User: A histidine, flanked by an aspartate and a phenylalanine, marks the site on this cupin domain protein from Flavobacteriaceae. How does a minibinder meet it?

Target: MISRKLIYISIVMANVVGCSGTSHLKQQETIFPKGTEITNDHFTGTAWLNMLAPPDGLNTMYAGLVTFEPGARTNWHSHPAGQILIVTQGEGYYQEEGEPKRILRNGETIKCMPNVKHWHGATPNSAVAHIAISDRHQGPAQWYDPVTDNEFLN

Starting binder: SDAERYRLEIIGTLQQQGIDKPEDALKVMKQFLEKVKDIPDAAEFFRELIEEFESLPQAGKEEMLRRMVQ

A model of the two together, with the target as the first chain:
Amino acid sequence: MISRKLIYISIVMANVVGCSGTSHLKQQETIFPKGTEITNDHFTGTAWLNMLAPPDGLNTMYAGLVTFEPGARTNWHSHPAGQILIVTQGEGYYQEEGEPKRILRNGETIKCMPNVKHWHGATPNSAVAHIAISDRHQGPAQWYDPVTDNEFLN
Amino acid sequence: SDAERYRLEIIGTLQQQGIDKPEDALKVMKQFLEKVKDIPDAAEFFRELIEEFESLPQAGKEEMLRRMVQ
């Protein structure tokens, strides 16, 4: 007589095989519009900002959706109060100074610690959108040099 | 008010983009005016903001921008 636990295990194994189709998960479309084109030299390539939640005098945190075309990225920069990035669509690069470049995919989160120099953006072949959460209570971000094509590609 | 909502939004926008040059700030102010042109109190706020900003010499523009993003 096969116990109900053995039947359950068989069902779970079948579901695990069915879950192989999760490799086909479609990228989630963002529920927010792209916003307005960024037109300054702290960004390479084409990007947009939608300011989702601005800071005020009582809550100094702010959150913006940043969308990058393939090849687009920030300069190197740091945040005195740190930053959180939540990828909402596509995939992109993230790199801290002195560390290997990483790929962040839809649904992944990174927490950049205070004053850590980093950059982020799309890949050569994929756009990316992420929510960037920052806090202005310890002052503005500090911006450095553009990310070169060699740094971006290699 | 609509003007206050968009005033907060432009401050956050300038901070998120790291805007630190008067010419870049002016581009953002003009983008906002176009966005809100059909919202009377917000459009008036941005028209006045742009007029005041453009009337300043470079050092004054820099000081005004610094105070906006502080």
């Amino acid at each position: 007589m096969i116990s109900r636990k053995l039947i359950y295990i068989s069902i779970v194994m079948a579901n695990v095989v069915g879950c192989s189709g999760t490799s086909h998960l479609k990228q989630q479309e963002t529920i927010f519009p792209k916003g307005t084109e960024i037109t300054n030299d702290h960004f390479t390539g084409t990007a947009w900002l939608n300011m989702l939640a601005p800071p005020d005098g009582l809550n100094t945190m702010y959150a913006g959706l940043v969308t990058f075309e393939p090849g687009a990225r920030t300069n190197w920069h740091s945040h005195p109060a740190g930053q959180i990035l939540i990828v909402t669509q596509g995939e992109g690069y993230y790199q801290e100074e002195g560390e290997p470049k990483r790929i962040l995919r839809n649904g992944e989160t990174i927490k950049c610690m205070p004053n850590v120099k980093h950059w982020h953006g799309a890949t050569p072949n994929s756009a990316v959108a992420h929510i960037a959460i920052s806090d202005r209570h310890q002052g503005p971000a500090q911006w450095y040099d553009p990310v070169t094509d060699n740094e971006f590609l290699n | 008010s609509d003007a206050e909502r968009y005033r907060l939004e432009i401050i956050g926008t300038l901070q998120q983009q790291g805007i630190d040059k008067p010419e870049d700030a002016l581009k953002v102010m003009k983008q906002f005016l176009e966005k809100v042109k059909d919202i009377p109190d917000a459009a008036e706020f941005f028209r006045e903001l742009i007029e005041e900003f453009e009337s300043l010499p470079q050092a004054g523009k820099e000081e005004m921008l610094r105070r906006m993003v502080q």

Reply: The loop after the binder's first helix lies against that histidine, His42, and its neighbors Asn40 and Asp41. The helix itself crosses the target's strand residues Leu49, Met51 and Tyr62. All structures and outcomes here are computed, not measured, and reflect how a model rates the interface. Each mutant is compared with the template, the best design so far.

User: What happens with D20E and D24S in the binder?

Reply: Predicted affinity falls. Binder position 20, in the loop, only brushes target His42 either way. In the second helix, Ser24 removes a negative charge near target Asp41 and hydrogen-bonds with Thr39. That looks helpful, so the contacts leave the decline unexplained.

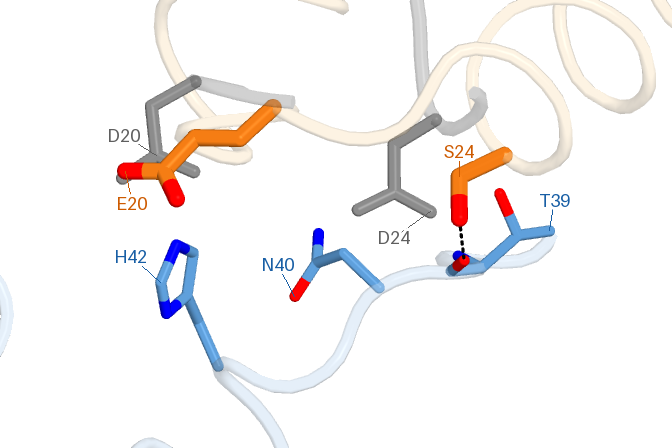
D24S and D20E near target Thr39, Asn40 and His42, with old side chains gray, new ones orange and target residues blue. In every panel, a dashed line is a polar contact in that particular model; a bond that most other predictions lack is treated as absent in the text.

User: And T13W with I19N?

Reply: This mutant is strongly disfavored by the calculation. In the first helix, Trp13 keeps threonine's contact with target Leu49 and reaches Ile38. But Asn19 gives up isoleucine's packing against target Asn40, and the binder's Gly18 loses its backbone hydrogen bond to His42. The loop may be unseated.

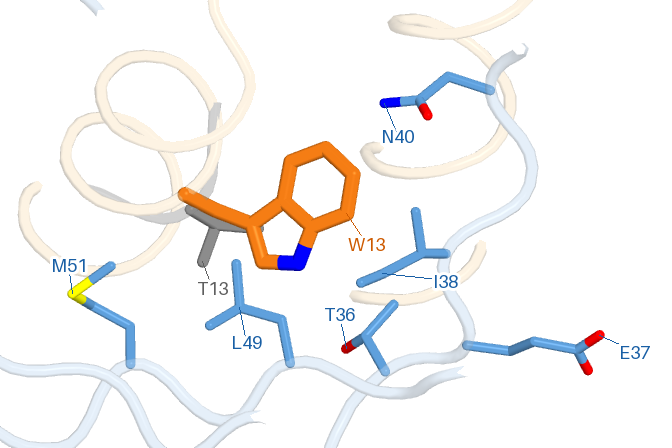
T13W beside target Ile38, Leu49 and Met51.

User: What about L8I and K21R?

Reply: They are predicted to impair binding severely, and the model cannot place the binder reliably. In the template, Leu8 rests on target Pro54 and Asp56, while Lys21 forms a salt bridge with Asp41. Both substitutions preserve the chemistry, so shape may matter at either position.

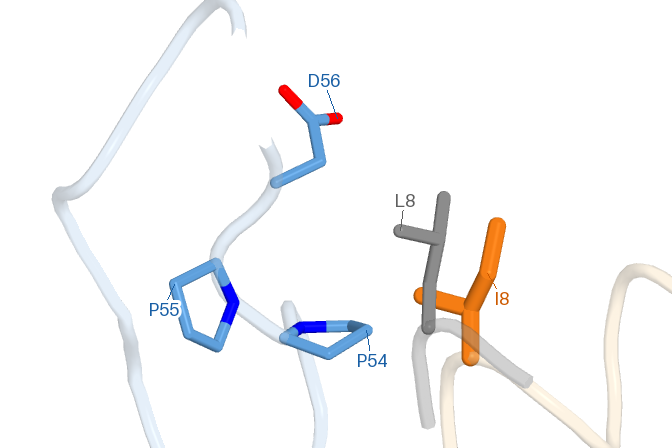
L8I beside target Pro54, Pro55 and Asp56.

User: How do T13R and K27R fare?

Reply: Predicted affinity drops sharply, with no dependable pose. The binder's Lys27 only grazes target Thr39, whereas Thr13 lies against Leu49. A long, charged arginine may suit that nonpolar spot poorly, though its effect is not isolated.

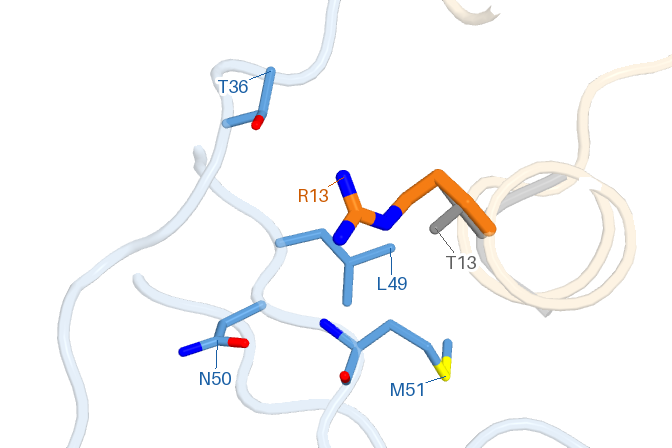
T13R laid onto the template's pose, near target Leu49, Asn50 and Met51.

User: Q15N together with I19H?

Reply: The calculation disfavors the pair. The shorter Asn15 still touches target Tyr62 and Arg136. His19 keeps contact with target Asn40 and adds a hydrogen bond to it, but the binder's Gln17 loses its own, so the new bond may be merely a trade.

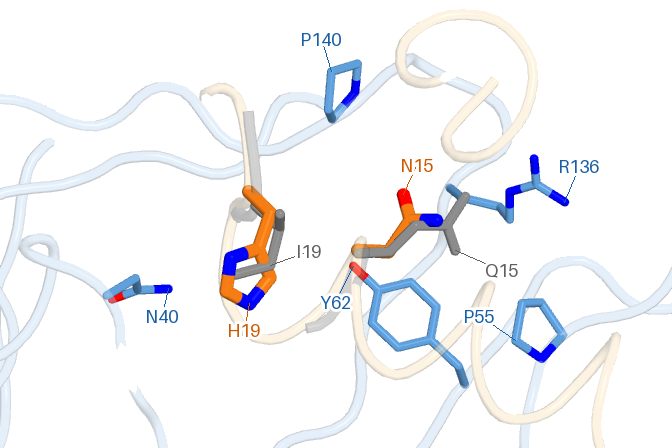
Q15N and I19H with target Asn40, Tyr62 and Arg136.

User: Suppose K21R is paired with Q31F.

Reply: That mutant is predicted to impair binding greatly, and its placement is uncertain. Gln31, in the second helix, touches target Thr36 and hydrogen-bonds to the Glu37 backbone, a bond phenylalanine's ring cannot make. K21R is also shared with an earlier poor mutant, so either could be responsible.

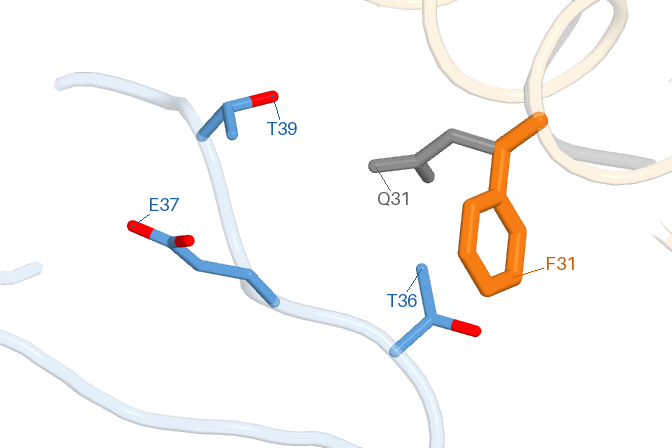
Q31F laid onto the template's pose, near target Thr36, Glu37 and Thr39.

User: What do G12F and Q17E do?

Reply: Predicted affinity falls steeply, and no convincing complex emerges. Gly12 sits just off target Met51 and Pro55, where a ring may not fit. Gln17 contacts target Ile38 and Leu49 and hydrogen-bonds to Asn40; glutamate would replace its donor group with a charge beside an acidic loop.

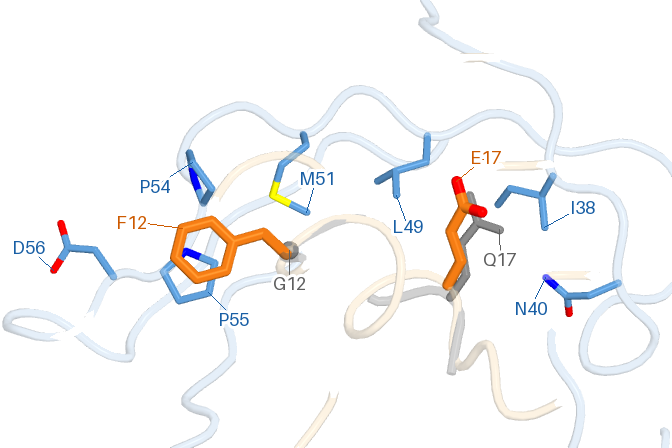
Q17E and G12F laid onto the template's pose, near target Ile38, Asn40, Met51 and Pro55.

User: And T13V with Q17Y?

Reply: The calculation heavily disfavors them, leaving the pose unresolved. Valine resembles threonine in shape and should tolerate target Leu49. Tyrosine is much bulkier than Gln17 and lacks its amide, making it the likelier culprit, though that is an inference.

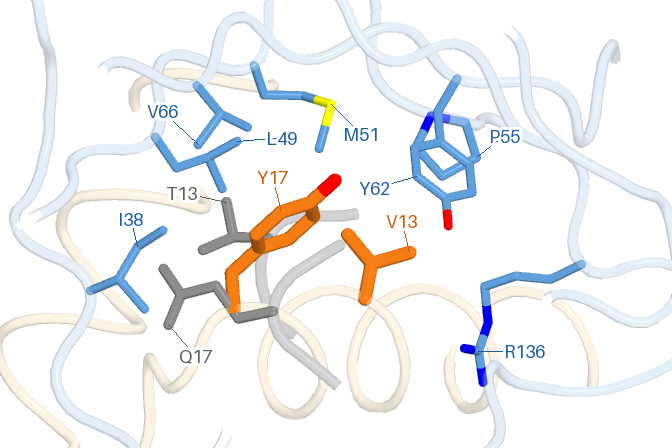
Q17Y and T13V with target Ile38, Leu49 and Met51.

User: How about E9P and K21H?

Reply: A large loss of affinity is predicted, without a trustworthy pose. Glu9 lies against target Met51 from within the first helix, which proline could distort. His21 is shorter than lysine and mostly neutral, a weaker partner for target Asp41.

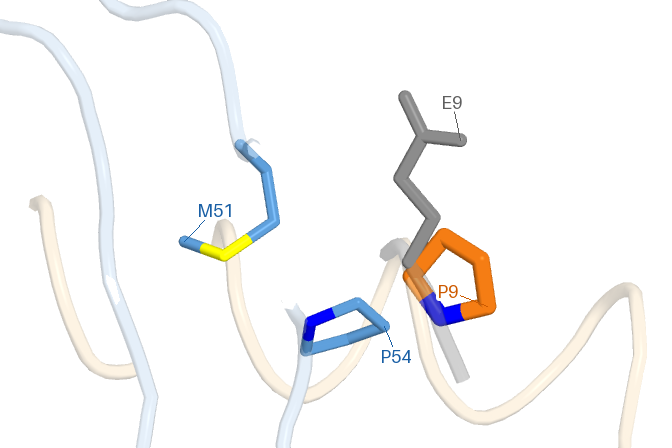
E9P laid onto the template's pose, near target Met51 and Pro54.

User: What follows from G12W and K27L?

Reply: They are predicted to impair binding badly, and the binder finds no clear position. Lys27 has little target contact to lose. As with phenylalanine, a large ring replacing Gly12 may hold the helix away from target Met51 and Pro55.

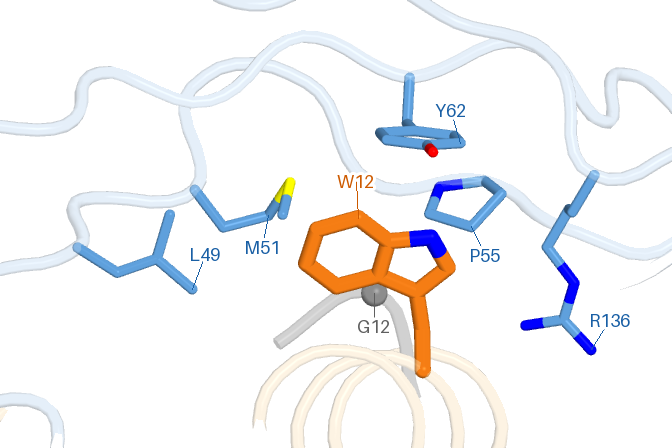
G12W with target Met51, Pro55 and Tyr62.

User: K21Y plus Q70T?

Reply: This pair is strongly disfavored by the calculation, with no reliable pose to inspect. Tyrosine cannot reproduce Lys21's salt bridge to target Asp41. The binder's terminal Gln70 bonds to Arg136 through its backbone, which threonine could in principle also do.

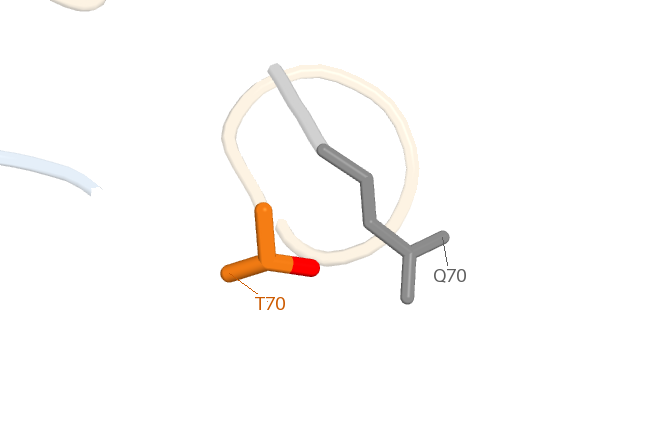
Q70T, with no target residue close enough to be drawn.

User: What about I19V and D20E?

Reply: Predicted affinity rises, and this mutant becomes the template. The smaller Val19 eases away from target Asn40, while Glu20 still only skims His42. The binder's Gln17 switches its backbone hydrogen bond from His42 to Asn40, Phe32 meets target Thr36, and Asp24 no longer sits close to the like-charged Asp41. The loop seems to settle differently, but neither substitution can take sole credit.

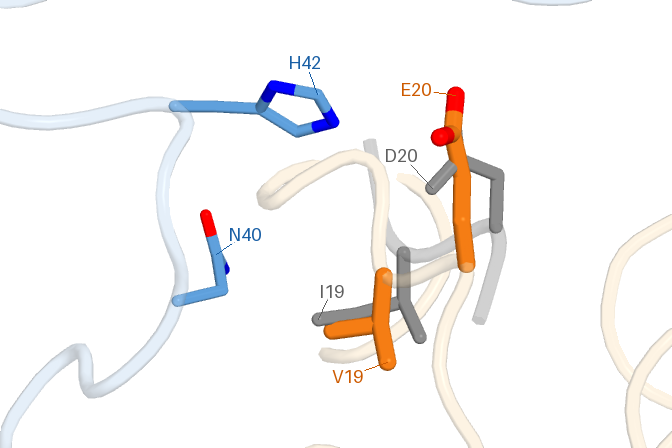
I19V and D20E beside target Asn40 and His42.

User: On that template, what do D24S and L49M do?

Reply: They are predicted to improve binding, and both are carried forward. The binder's own residue 49, in its third helix, has no lasting target contact before or after. Position 24 leaves target Asn40, as serine touches Thr39 and hydrogen-bonds to Asp41, a natural partner for a hydroxyl.

The pose shifts too. Binder Gln17 leaves target Leu49, meets Phe43 and hydrogen-bonds to Thr39, while Lys21 loses its salt bridge, so that bridge appears dispensable. D24S was also in a disfavored mutant, which suggests its value depends on its surroundings.

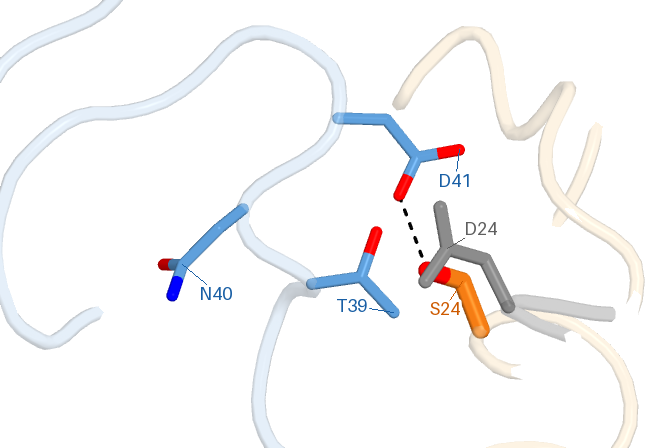
D24S with target Thr39, Asn40 and Asp41.

User: And Q16M with V69L?

Reply: The calculation favors this mutant, making it the new template. Met16, in the first helix, keeps glutamine's contacts with target Leu49, Met51 and Tyr62 and extends to Gly64. A flexible, nonpolar chain plausibly suits that hydrophobic patch better than an amide. In the fourth helix, Leu69 loses valine's backbone bond to target Arg136, and Gln17 also parts from Phe43. Met16 is thus the likelier source of the gain, though it is not tested alone.

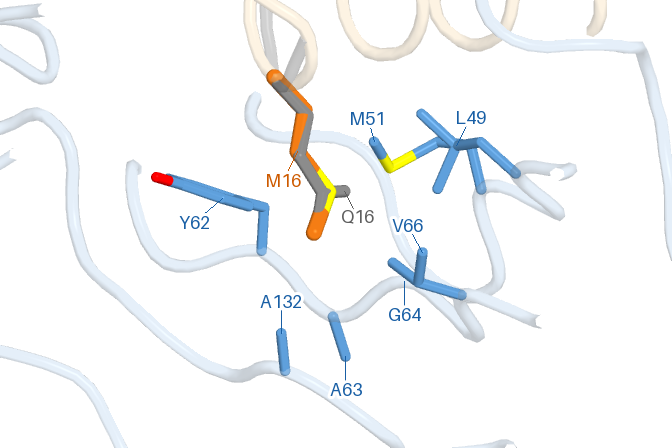
Q16M among target Leu49, Met51, Tyr62 and Gly64.

User: How do G18I and V19H fare?

Reply: Predicted affinity falls a long way. Ile18 reaches target Trp143 but lacks glycine's backbone bond to His42. His19 presses on target Thr39 and Asn40, where valine made only light contact. Meanwhile, binder Gln17 loses its hydrogen bonds to Thr39, and Glu20 its backbone bond to Asp41. The added bulk may displace the loop.

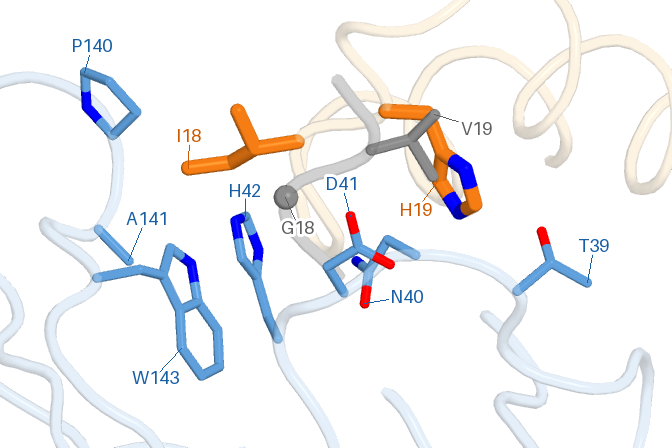
G18I and V19H near target Thr39, Asn40, His42 and Trp143.

User: What about V19I and E20D?

Reply: Restoring these starting residues is predicted to impair binding substantially. Ile19 returns to target Asn40, and the shorter Asp20 lacks the hydrogen bonds that Glu20 makes in the template to His42 and Asp41. Binder Gln17 slips back toward Asn40 and Leu49, and Lys21 loses its hold on Asp41. This supports Val19 and Glu20 as a pair.

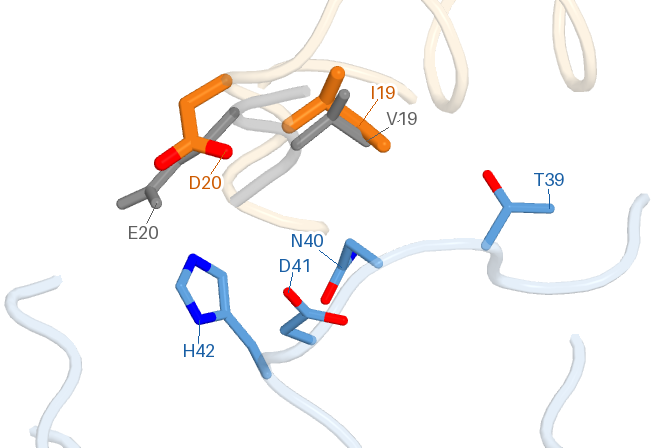
V19I and E20D beside target Thr39, Asn40, Asp41 and His42.

User: And S24A with L69D?

Reply: The calculation disfavors them by a wide margin. Asp69 gains a salt bridge and a backbone bond with target Arg136, which leucine hardly touches. But Ala24 has no hydroxyl for target Asp41, and the bonds from Gln17 to Thr39 and from Glu20's backbone to Asp41 disappear. Disruption along that loop may outweigh the new charge pair.

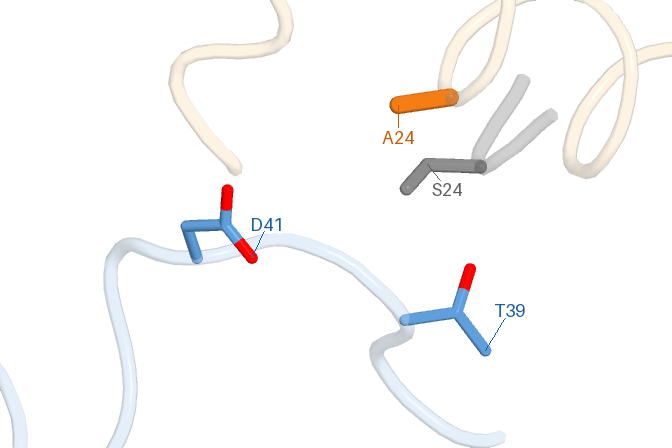
S24A beside target Thr39 and Asp41.

User: Which design comes out best overall?

Reply: The template carrying Q16M, I19V, D20E, D24S, L49M and V69L. Its predicted binding is far better than the starting binder's, and its interface is modelled with confidence.

Final binder: SDAERYRLEIIGTLQMQGVEKPESALKVMKQFLEKVKDIPDAAEFFREMIEEFESLPQAGKEEMLRRMLQ

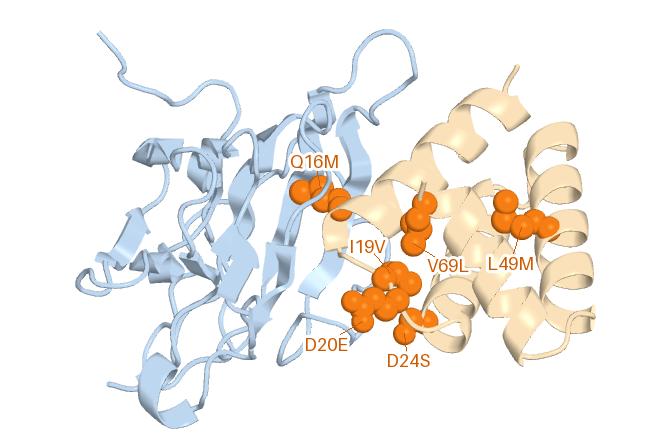
The final complex, with the target pale blue, the binder pale orange and side chains that differ from the start as orange spheres.

User: So what does this target want from a binder?

Reply: The predictions favor nonpolar packing on its strands and hydrogen bonding along its Thr39 to His42 loop. On the binder's first helix, that means methionine at 16 for the target's Leu49, Met51 and Tyr62 patch, with Leu8 against Pro54, Thr13 against Leu49, Gln15 bonding to Arg136 and room left by Gly12.

For the target's loop, they favor an amide at binder position 17 for Thr39, glycine at 18 and glutamate at 20 for His42, a compact valine at 19, and Lys21 and a hydroxyl at 24 for Asp41. Binder Gln31 and Phe32 cover the target's Thr36 and Glu37 edge.

They disfavor mutants with bulky residues at 12, 13 or 18, histidine or asparagine at 19, proline in the first helix, or replacements for Gln17 or Lys21. Because the substitutions come in pairs, these single-position preferences remain inferences. An extra contact or salt bridge does not by itself raise predicted affinity, especially when the loop's hydrogen bonds are lost.